A binder for this site on the phosphohistidine phosphatase SixA from Cytophagales faces a mixed chemical problem. Aromatic and aliphatic side chains lie among charged ones, so it must cover greasy surface without burying a charge or backbone group that has no partner. The structures and outcomes here were all computed, and no affinity was measured.

Target sequence: MAKTLFLARHAQAMEKQPGETDFDRQLNSKGLQNSTRMGMNFSNKDMQFDIIISSPAERARSTATLIAEQLKYDTSKIHLNPEIYEASVRTLLQVVNQLKDEWNTVLLVAHNPTVSYLAEYLTKWEIGDMTTCGVVQIEFNFDKWSMLSEGTGTFMSYEYPDLLNF

Starting nanobody: QVQLQESGGGVVGPGGSLRLACAFSGRTSGILATAWFRQTPGEERDFVAAIITSSGYTSYGDFVEGRFTITRDNAKNTVNLQMNFLKPEDTADYYCAAKSLSRRGRPEAYWGQGTQVTVSS

Structure prediction before any mutation:
Amino acid sequence: MAKTLFLARHAQAMEKQPGETDFDRQLNSKGLQNSTRMGMNFSNKDMQFDIIISSPAERARSTATLIAEQLKYDTSKIHLNPEIYEASVRTLLQVVNQLKDEWNTVLLVAHNPTVSYLAEYLTKWEIGDMTTCGVVQIEFNFDKWSMLSEGTGTFMSYEYPDLLNF
Amino acid sequence: QVQLQESGGGVVGPGGSLRLACAFSGRTSGILATAWFRQTPGEERDFVAAIITSSGYTSYGDFVEGRFTITRDNAKNTVNLQMNFLKPEDTADYYCAAKSLSRRGRPEAYWGQGTQVTVSS
């Protein structure tokens, strides 16, 4: 089966508060709104993910949770992978290379700049810095996640909340 | 880079119909969304309609009130605006726009030259 990877940057977060760790930074009100809107957009396309994988950082986990809720995806089945938090591009690539081959359509919620660099590495498209709640869709003409490497992905789409603001 | 060319403008009576077309050429694979805007002399551009390439999601300006329909024809590399029940206040230059990935990767807006629509008896 062909593989489809959706790479998402978490939604907009509040600035770190005194006494708060970066890990615990929460989405702001715009981030909550945009996460819900993104989930609605996926739902309107009848999108189904075999698995949603997220950084365990609060801002990423909350983004993934809000998207899952709109898709009626069981939020208890979201995979939290600690390797994604503060990952290098090499580490994030290893995360996707180790995905189960029974999963054909995967949403991965991660952080900039690494998520943007991985999207560019896989597609060879100059996508730039992805916006918060930006999602890049990439397709691969093979059935093994371990085969993902430089330039093997076909850029299919890039969507983000302000796309229609010309 | 992507290049846009509008066609289909002209003169029509009140209540009439026109179909505008926007043809894309050049680097078309990076187009993320397309839109129509309109402008009368001395005024700012008004949003008319947009369509997202990947999803087909459409959005319309409030003044459209169900009279216009935007569609994309992937085979012809065009976006069309069907305009029905035209009113004198629809008289304007109509511009096609595309939001497309640039060489730097950031989406940028690209504009056509415009096509004139005149609604008069």
């Amino acid at each position: 089966m062909a593989k489809t990877l959706f790479l998402a940057r978490h939604a907009q977060a509040m600035e770190k508060q005194p006494g708060e760790t970066d890990f615990d930074r929460q989405l702001n009100s715009k981030g909550l709104q945009n996460s819900t809107r993104m989930g609605m957009n996926f739902s309107n396309k009848d999108m189904q993910f075999d698995i949603i994988i997220s950084s365990p950082a609060e801002r990423a986990r909350s983004t993934a949770t809000l998207i899952a809720e709109q898709l009626k995806y069981d939020t208890s089945k979201i995979h939290l992978n600690p390797e994604i938090y503060e990952a290098s591009v090499r580490t994030l690539l290893q995360v996707v290379n180790q995905l189960k081959d029974e999963w054909n359509t995967v949403l991965l919620v991660a952080h900039n700049p690494t998520v943007s660099y991985l999207a560019e590495y896989l597609t060879k498209w100059e996508i730039g810095d992805m916006t918060t709640c930006g999602v890049v869709q990439i397709e691969f003409n093979f059935d093994k996640w371990s085969m993902l490497s430089e330039g093997t992905g076909t850029f299919m789409s890039y969507e983000y909340p302000d796309l229609l603001n010309f | 880079q992507v290049q846009l060319q509008e066609s289909g403008g002209g003169v029509v009576g009140p209540g009439g119909s026109l179909r505008l077309a926007c043809a894309f050429s050049g680097r078309t694979s990076g187009i993320l969304a397309t839109a129509w805007f309109r402008q009368t002399p001395g005024e700012e551009r008004d949003f008319v309609a947009a369509i997202i390439t990947s999803s087909g999601y459409t959005s319309y300006g409030d003044f459209v009130e169900g009279r216009f329909t935007i569609t994309r024809d992937n085979a012809k590399n065009t976006v069309n605006l069907q305009m029905n029940f035209l009113k004198p206040e629809d008289t304007a230059d109509y511009y096609c726009a595309a939001k497309s990935l640039s060489r730097r990767g950031r989406p940028e807006a690209y504009w056509g030259q415009g096509t004139q629509v005149t609604v008069s008896s």

Residues are numbered sequentially along each chain, not by an antibody scheme. Every substitution was in the nanobody, and each mutant was compared with the best design so far, called the template.

At the start, CDR1 lay against the target's Trp125, Phe155, Tyr158 and Leu163, and CDR2 against its Lys45, Glu159 and Leu164. CDR3 also reached the aromatic residues and joined CDR1 and the framework around the target's last residue, Phe166.

## Mutant 1

With Leu101 to Lys and Arg103 to Thr, the binder was predicted to bind less tightly. In CDR3, Leu101 had rested on the target's Trp125 and Phe155. Lysine left both rings for Ile127, hydrogen bonding to its backbone, while position 103 stayed peripheral. The lost hydrophobic contact was the likelier cost.

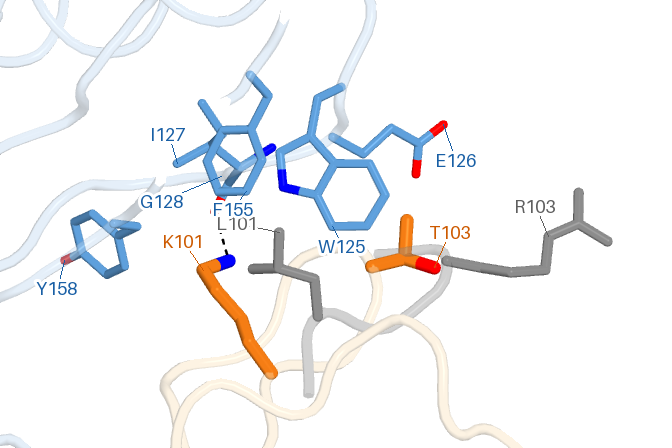
Leu101 to Lys and Arg103 to Thr, with old side chains gray, new ones orange, and target residues including Trp125, Ile127 and Phe155 blue. Throughout, dashed lines are the polar contacts of just the one model drawn; the text counts only contacts that most of the models share.

## Mutant 2

The binder was altered by Ala33 to Leu and Thr34 to Asn, and its modelled grip loosened greatly. Ala33 of CDR1 had touched the target's Leu163, and leucine also reached Leu164 and Phe166. Asn34 lost a faint contact with Phe166. The extra bulk may have crowded the target's tail, though neither substitution was tested alone.

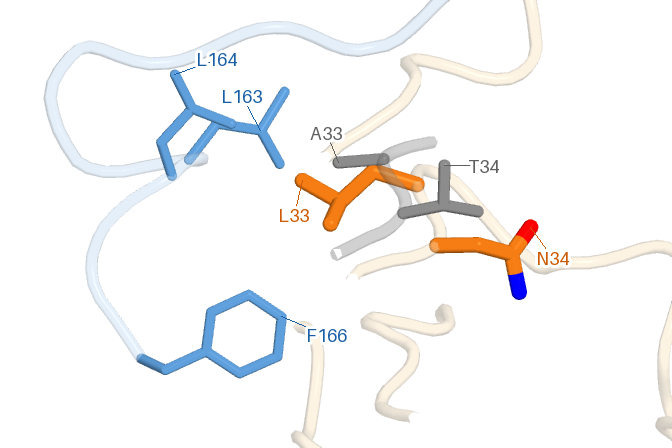
Ala33 to Leu and Thr34 to Asn beside the target's Leu163, Leu164 and Phe166.

## Mutant 3

Ser54 to Gly with Arg106 to Lys scored about level with the template in predicted binding. Glycine gave up a hydrogen bond to the target's Glu159, but the binder's Ser55 formed one instead, which may have compensated. Position 106 had little contact to lose. The template was kept.

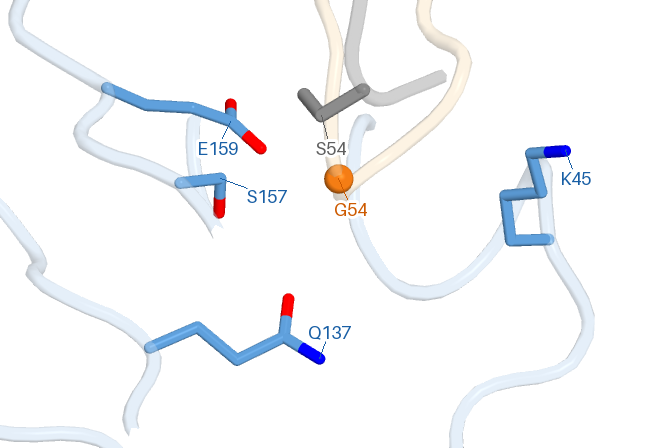
Ser54 to Gly near the target's Lys45, Ser157 and Glu159.

## Mutant 4

The model suggested that Leu32 to Met, Ser55 to Met and Pro107 to Gly left affinity lower than before. Met32 exchanged the target's Phe155 for Tyr160, and Met55 still met Lys45. Gly107 gave up most of proline's contact with the target's Tyr158 and Tyr160. Thinner aromatic packing and a floppier CDR3 plausibly outweighed a new salt bridge from the binder's Arg103 to the target's Glu126.

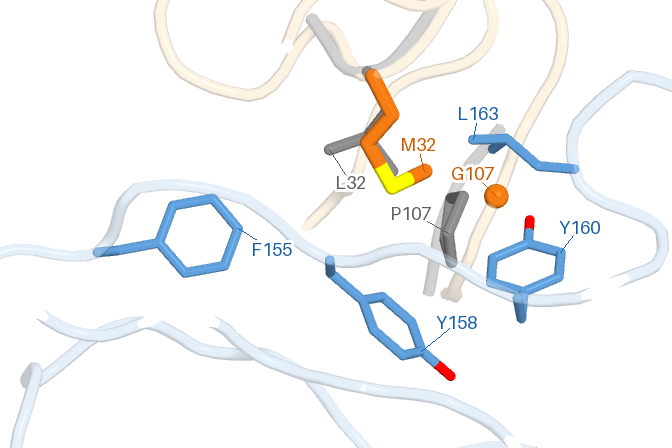
Leu32 to Met and Pro107 to Gly with the target's Phe155, Tyr158, Tyr160 and Leu163.

## Mutant 5

The variant with Arg27 to Thr, Ala50 to Met and Ala109 to Gln was expected to lose much affinity. Thr27 dropped a faint contact with the target's Trp125. Ala50 had touched Leu164, and now both Met50 and Gln109 pressed on the target's Phe166. Long side chains may have overfilled the space around that ring.

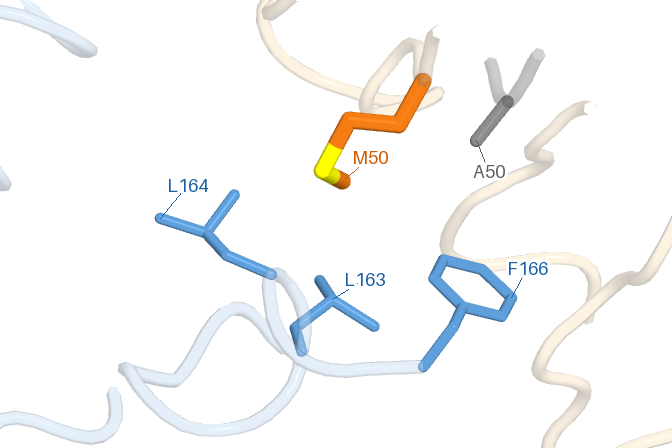
Ala50 to Met beside the target's Leu163, Leu164 and Phe166.

## Mutant 6

The computed effect of Ala50 to Gln, Ile52 to Arg and Ser102 to Ile was strongly detrimental. No reliable complex emerged, so there were no new contacts to read. Ala50 and Ile52 of CDR2 had both lain on the target's Leu164, a hydrophobic partner probably ill suited to larger, polar groups.

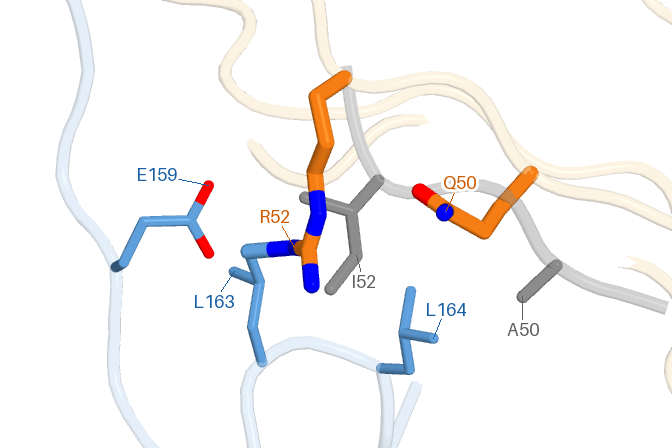
Ile52 to Arg and Ala50 to Gln with the target's Glu159, Leu163 and Leu164.

## Mutant 7

With Ser55 to Tyr, Ser102 to Asp and Arg104 to Ser, predicted binding was much weaker. Tyr55 kept serine's contact with the target's Lys45 and added Glu159. In CDR3, Asp102 drew away from the target's Glu126, and Leu101 lost Trp125. Either the bulky ring or repulsion between acids could have shifted the binder.

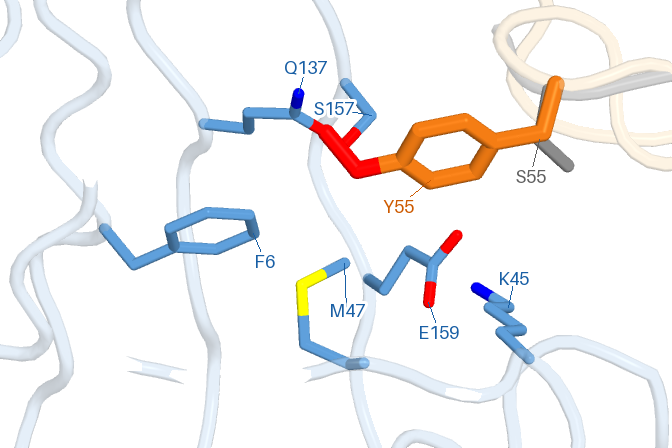
Ser55 to Tyr near the target's Lys45 and Glu159, with the old binder laid onto the new pose.

## Mutant 8

Ala33 to Tyr and Arg106 to Leu greatly loosened the binder's predicted hold. The model could not place this mutant with confidence. Arg106 had only grazed the target's Ile127, whereas Ala33 had sat against Leu163. Together with mutant 2, this suggested little spare room at position 33.

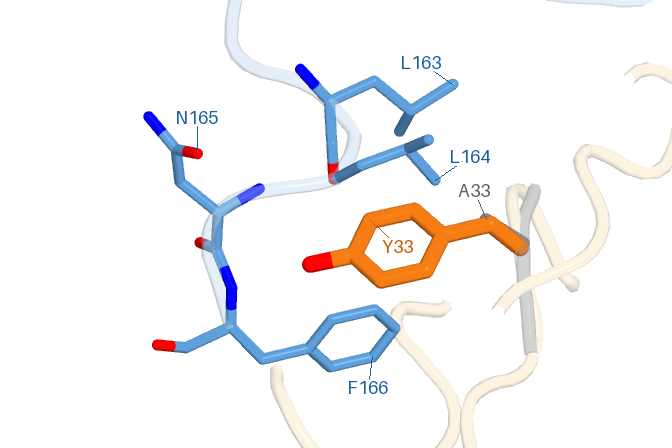
Ala33 to Tyr, laid onto the earlier design's pose, beside the target's Leu163 to Phe166.

## Mutant 9

Ala98 to Ile with Ser102 to Lys roughly matched the template in computed binding. Before and after, these CDR3 positions only brushed the target's Phe166 and Glu126 respectively, and the lysine formed no salt bridge. Neither substitution was kept.

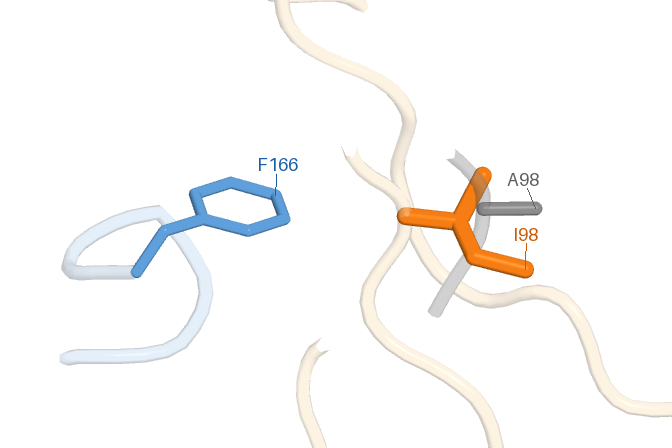
Ala98 to Ile near the target's Phe166.

## Mutant 10

According to the model, Ala97 to Ser, Lys99 to Arg and Gly105 to Ser left affinity far lower. Lys99 had hydrogen bonded to the backbone of the target's Leu163 and Asn165, and arginine kept only the Asn165 bond. Ser97 put a hydroxyl against the target's Phe166, while Ser105 remained marginal. Both changes at the tail may have impaired the fit.

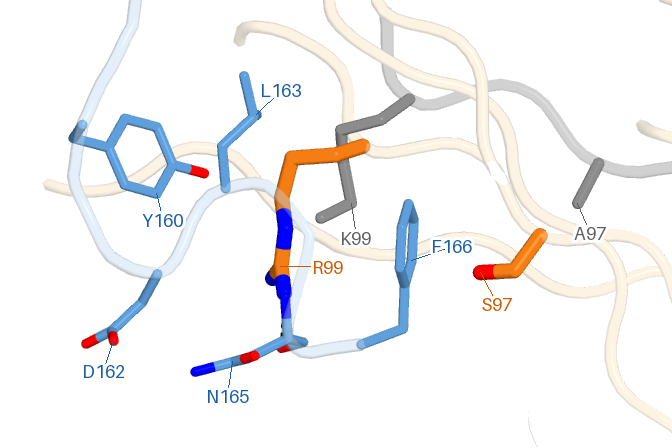
Lys99 to Arg and Ala97 to Ser with the target's Leu163, Asn165 and Phe166.

## Mutant 11

The Ala50 to Leu, Arg104 to Ser variant was predicted to lose a great deal of affinity. It gave no trustworthy pose. Arg104 had made no stable contact, so suspicion fell on position 50, beside the target's Leu164. Methionine, glutamine and now leucine there had all accompanied large losses, pointing to size more than polarity.

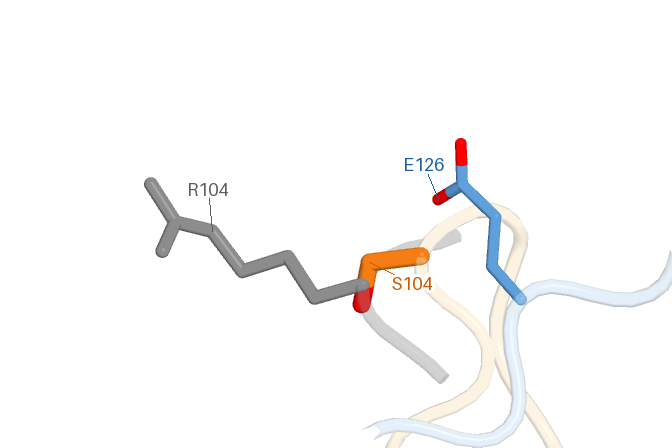
Arg104 to Ser, laid onto the earlier design's pose, with the target's Glu126.

## Mutant 12

The modelled effect of Ile52 to Thr and Tyr57 to Thr was favorable. Thr52 kept the target's Leu164 and added Leu163, while Thr57 came lightly against Asn41 and Leu164, where tyrosine had made no lasting contact. The binder's Ser55 gained side-chain and backbone hydrogen bonds to the target's Glu159. Smaller residues may have let CDR2 settle closer. This mutant became the template.

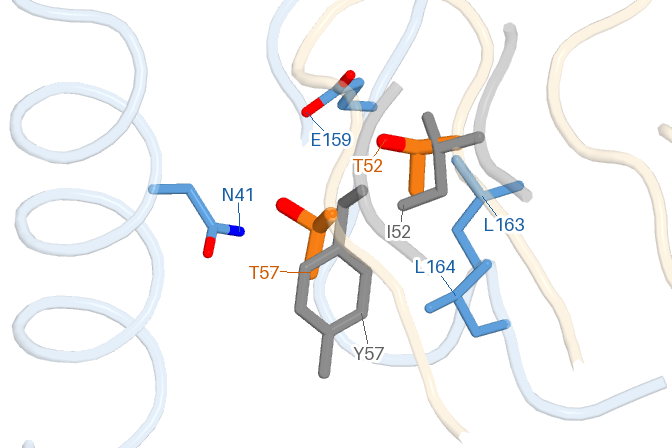
Ile52 to Thr and Tyr57 to Thr with the target's Asn41, Glu159, Leu163 and Leu164.

## Mutant 13

With Ser55 to Asp and Lys99 to Arg, the binder appeared in the model to bind far less tightly. Asp55 made a salt bridge to the target's Lys45, but replaced the hydrogen bonds to Glu159 with a close approach of like charges, probably a poor trade. Arg99 again missed the backbone of the target's Leu163.

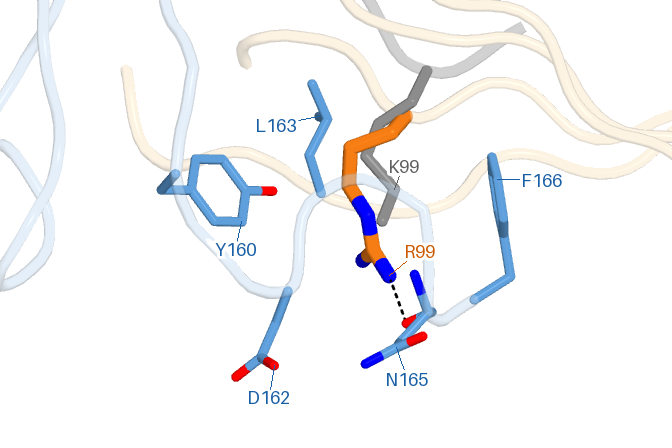
Lys99 to Arg with the target's Leu163, Asn165 and Phe166.

## Mutant 14

The binder received Ser55 to Trp, Lys99 to Tyr and Arg103 to His, and its computed grip slackened sharply. Trp55 spread over the target's Met38, Asn41, Phe42 and Lys45 but lost the hydrogen bonds to Glu159. Tyr99 lost both bonds to the target's backbone, and His103 remained peripheral. Broader contact apparently could not replace those polar anchors.

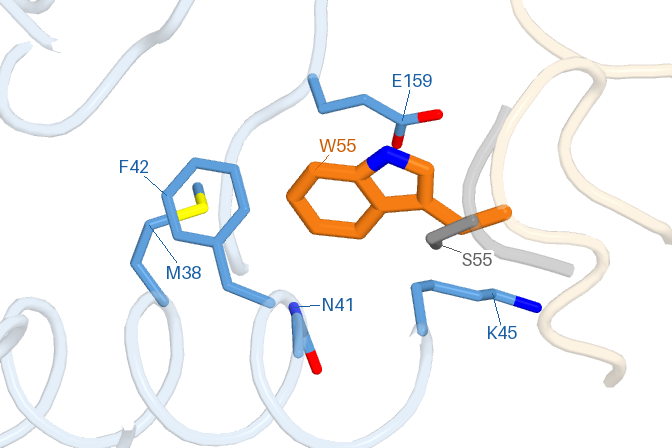
Ser55 to Trp against the target's Met38, Asn41, Phe42, Lys45 and Glu159.

## Mutant 15

Ser54 to Gly with Pro107 to Val outperformed the template in predicted binding. Glycine gave up serine's hydrogen bond, which in this template went to the target's Lys45, while the binder's Thr52 gained one to Glu159. Val107 preserved contact with the target's Tyr160. Gly54 had brought no net gain in mutant 3, so any benefit may have depended on Thr52, or come from the valine. Both substitutions were carried forward.

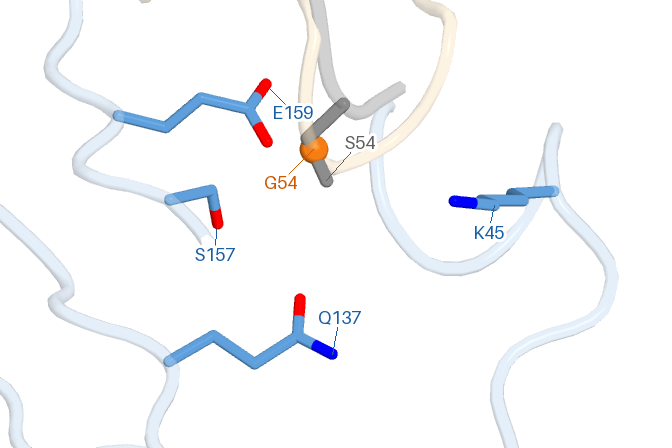
Ser54 to Gly with the target's Lys45, Ser157 and Glu159.

## Mutant 16

The model suggested that Ser55 to Thr, Ser102 to Thr and Ala109 to Thr raised affinity. Thr55 kept both hydrogen bonds to the target's Glu159 and added packing on Asn41 and Phe42, as might be expected from a serine with an extra methyl group. Thr109 newly reached the target's Phe166, Thr102 stayed marginal, and Val107 lost Tyr160. The credit could not be divided, and all three entered the template.

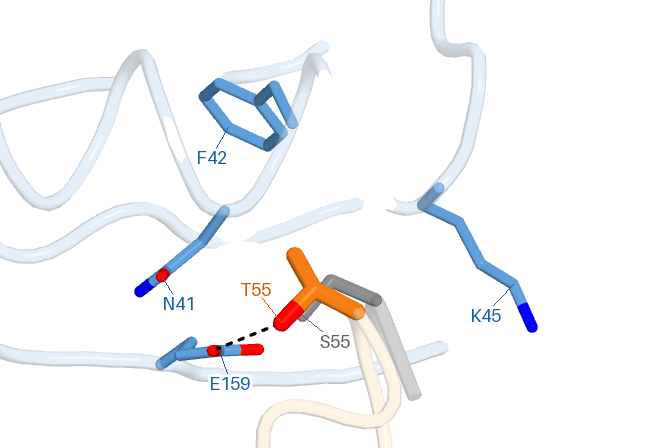
Ser55 to Thr with the target's Asn41, Phe42, Lys45 and Glu159.

## Mutant 17

The variant with Thr52 to Ser, Gly54 to Ala and Lys99 to Arg was predicted to lose affinity. Ser52 still hydrogen bonded to the target's Glu159 but no longer packed on it, Leu163 or Leu164. Ala54 added no contact, and Thr55 lost its bonds to Glu159. This time Arg99 kept both backbone bonds and added one to the target's Asp162, so the contacts pointed more toward CDR2. The template stood.

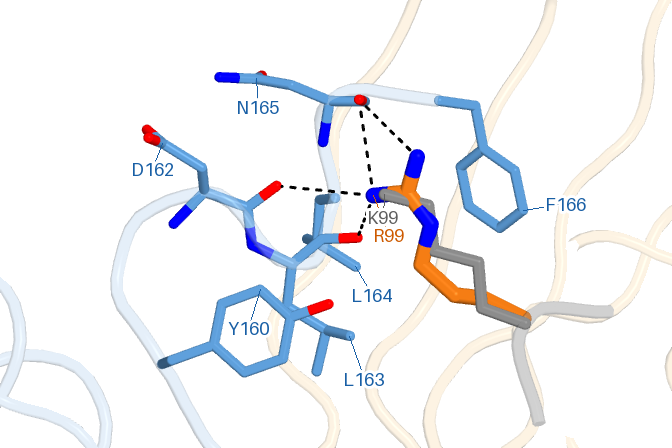
Lys99 to Arg with the target's Asp162, Leu163, Asn165 and Phe166.

## What the target wants

The best design was mutant 16, predicted to bind far better than the start through a confidently modelled interface. It carried Thr52, Gly54, Thr55, Thr57, Thr102, Val107 and Thr109.

Final nanobody: QVQLQESGGGVVGPGGSLRLACAFSGRTSGILATAWFRQTPGEERDFVAAITTGTGTTSYGDFVEGRFTITRDNAKNTVNLQMNFLKPEDTADYYCAAKSLTRRGRVETYWGQGTQVTVSS

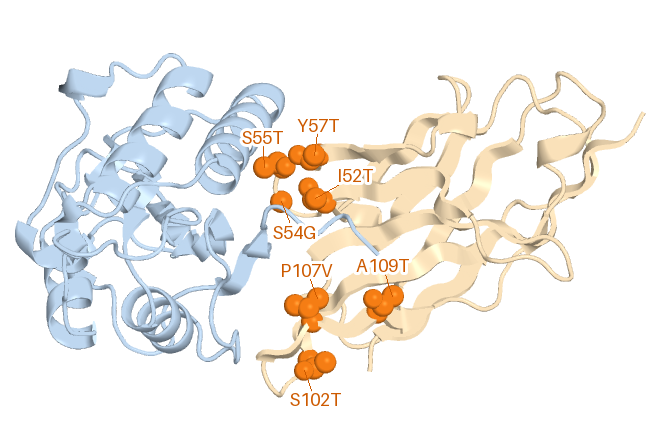
The final complex, with the target pale blue, the binder pale orange, and side chains that differ from the start as orange spheres.

The predictions favored a close fit around the target's Leu163, Leu164 and Phe166, lined by the binder's alanines at 33, 35, 50 and 97, with Phe37 and Thr109. Lys99 held the backbone of that tail, and no mutant replacing it matched its template. Leucines at 32 and 101 covered the target's aromatic patch around Phe155.

In CDR2, the predictions favored small side chains that could both pack and hydrogen bond: threonines at 52 and 55 for the target's Glu159, and at 57 for its Asn41, with glycine at 54. They argued against bulk at 33, 50 or 55, an acid beside the target's Glu159, and giving up aromatic contact at 101. Since substitutions always came in groups, each of these preferences remained an inference.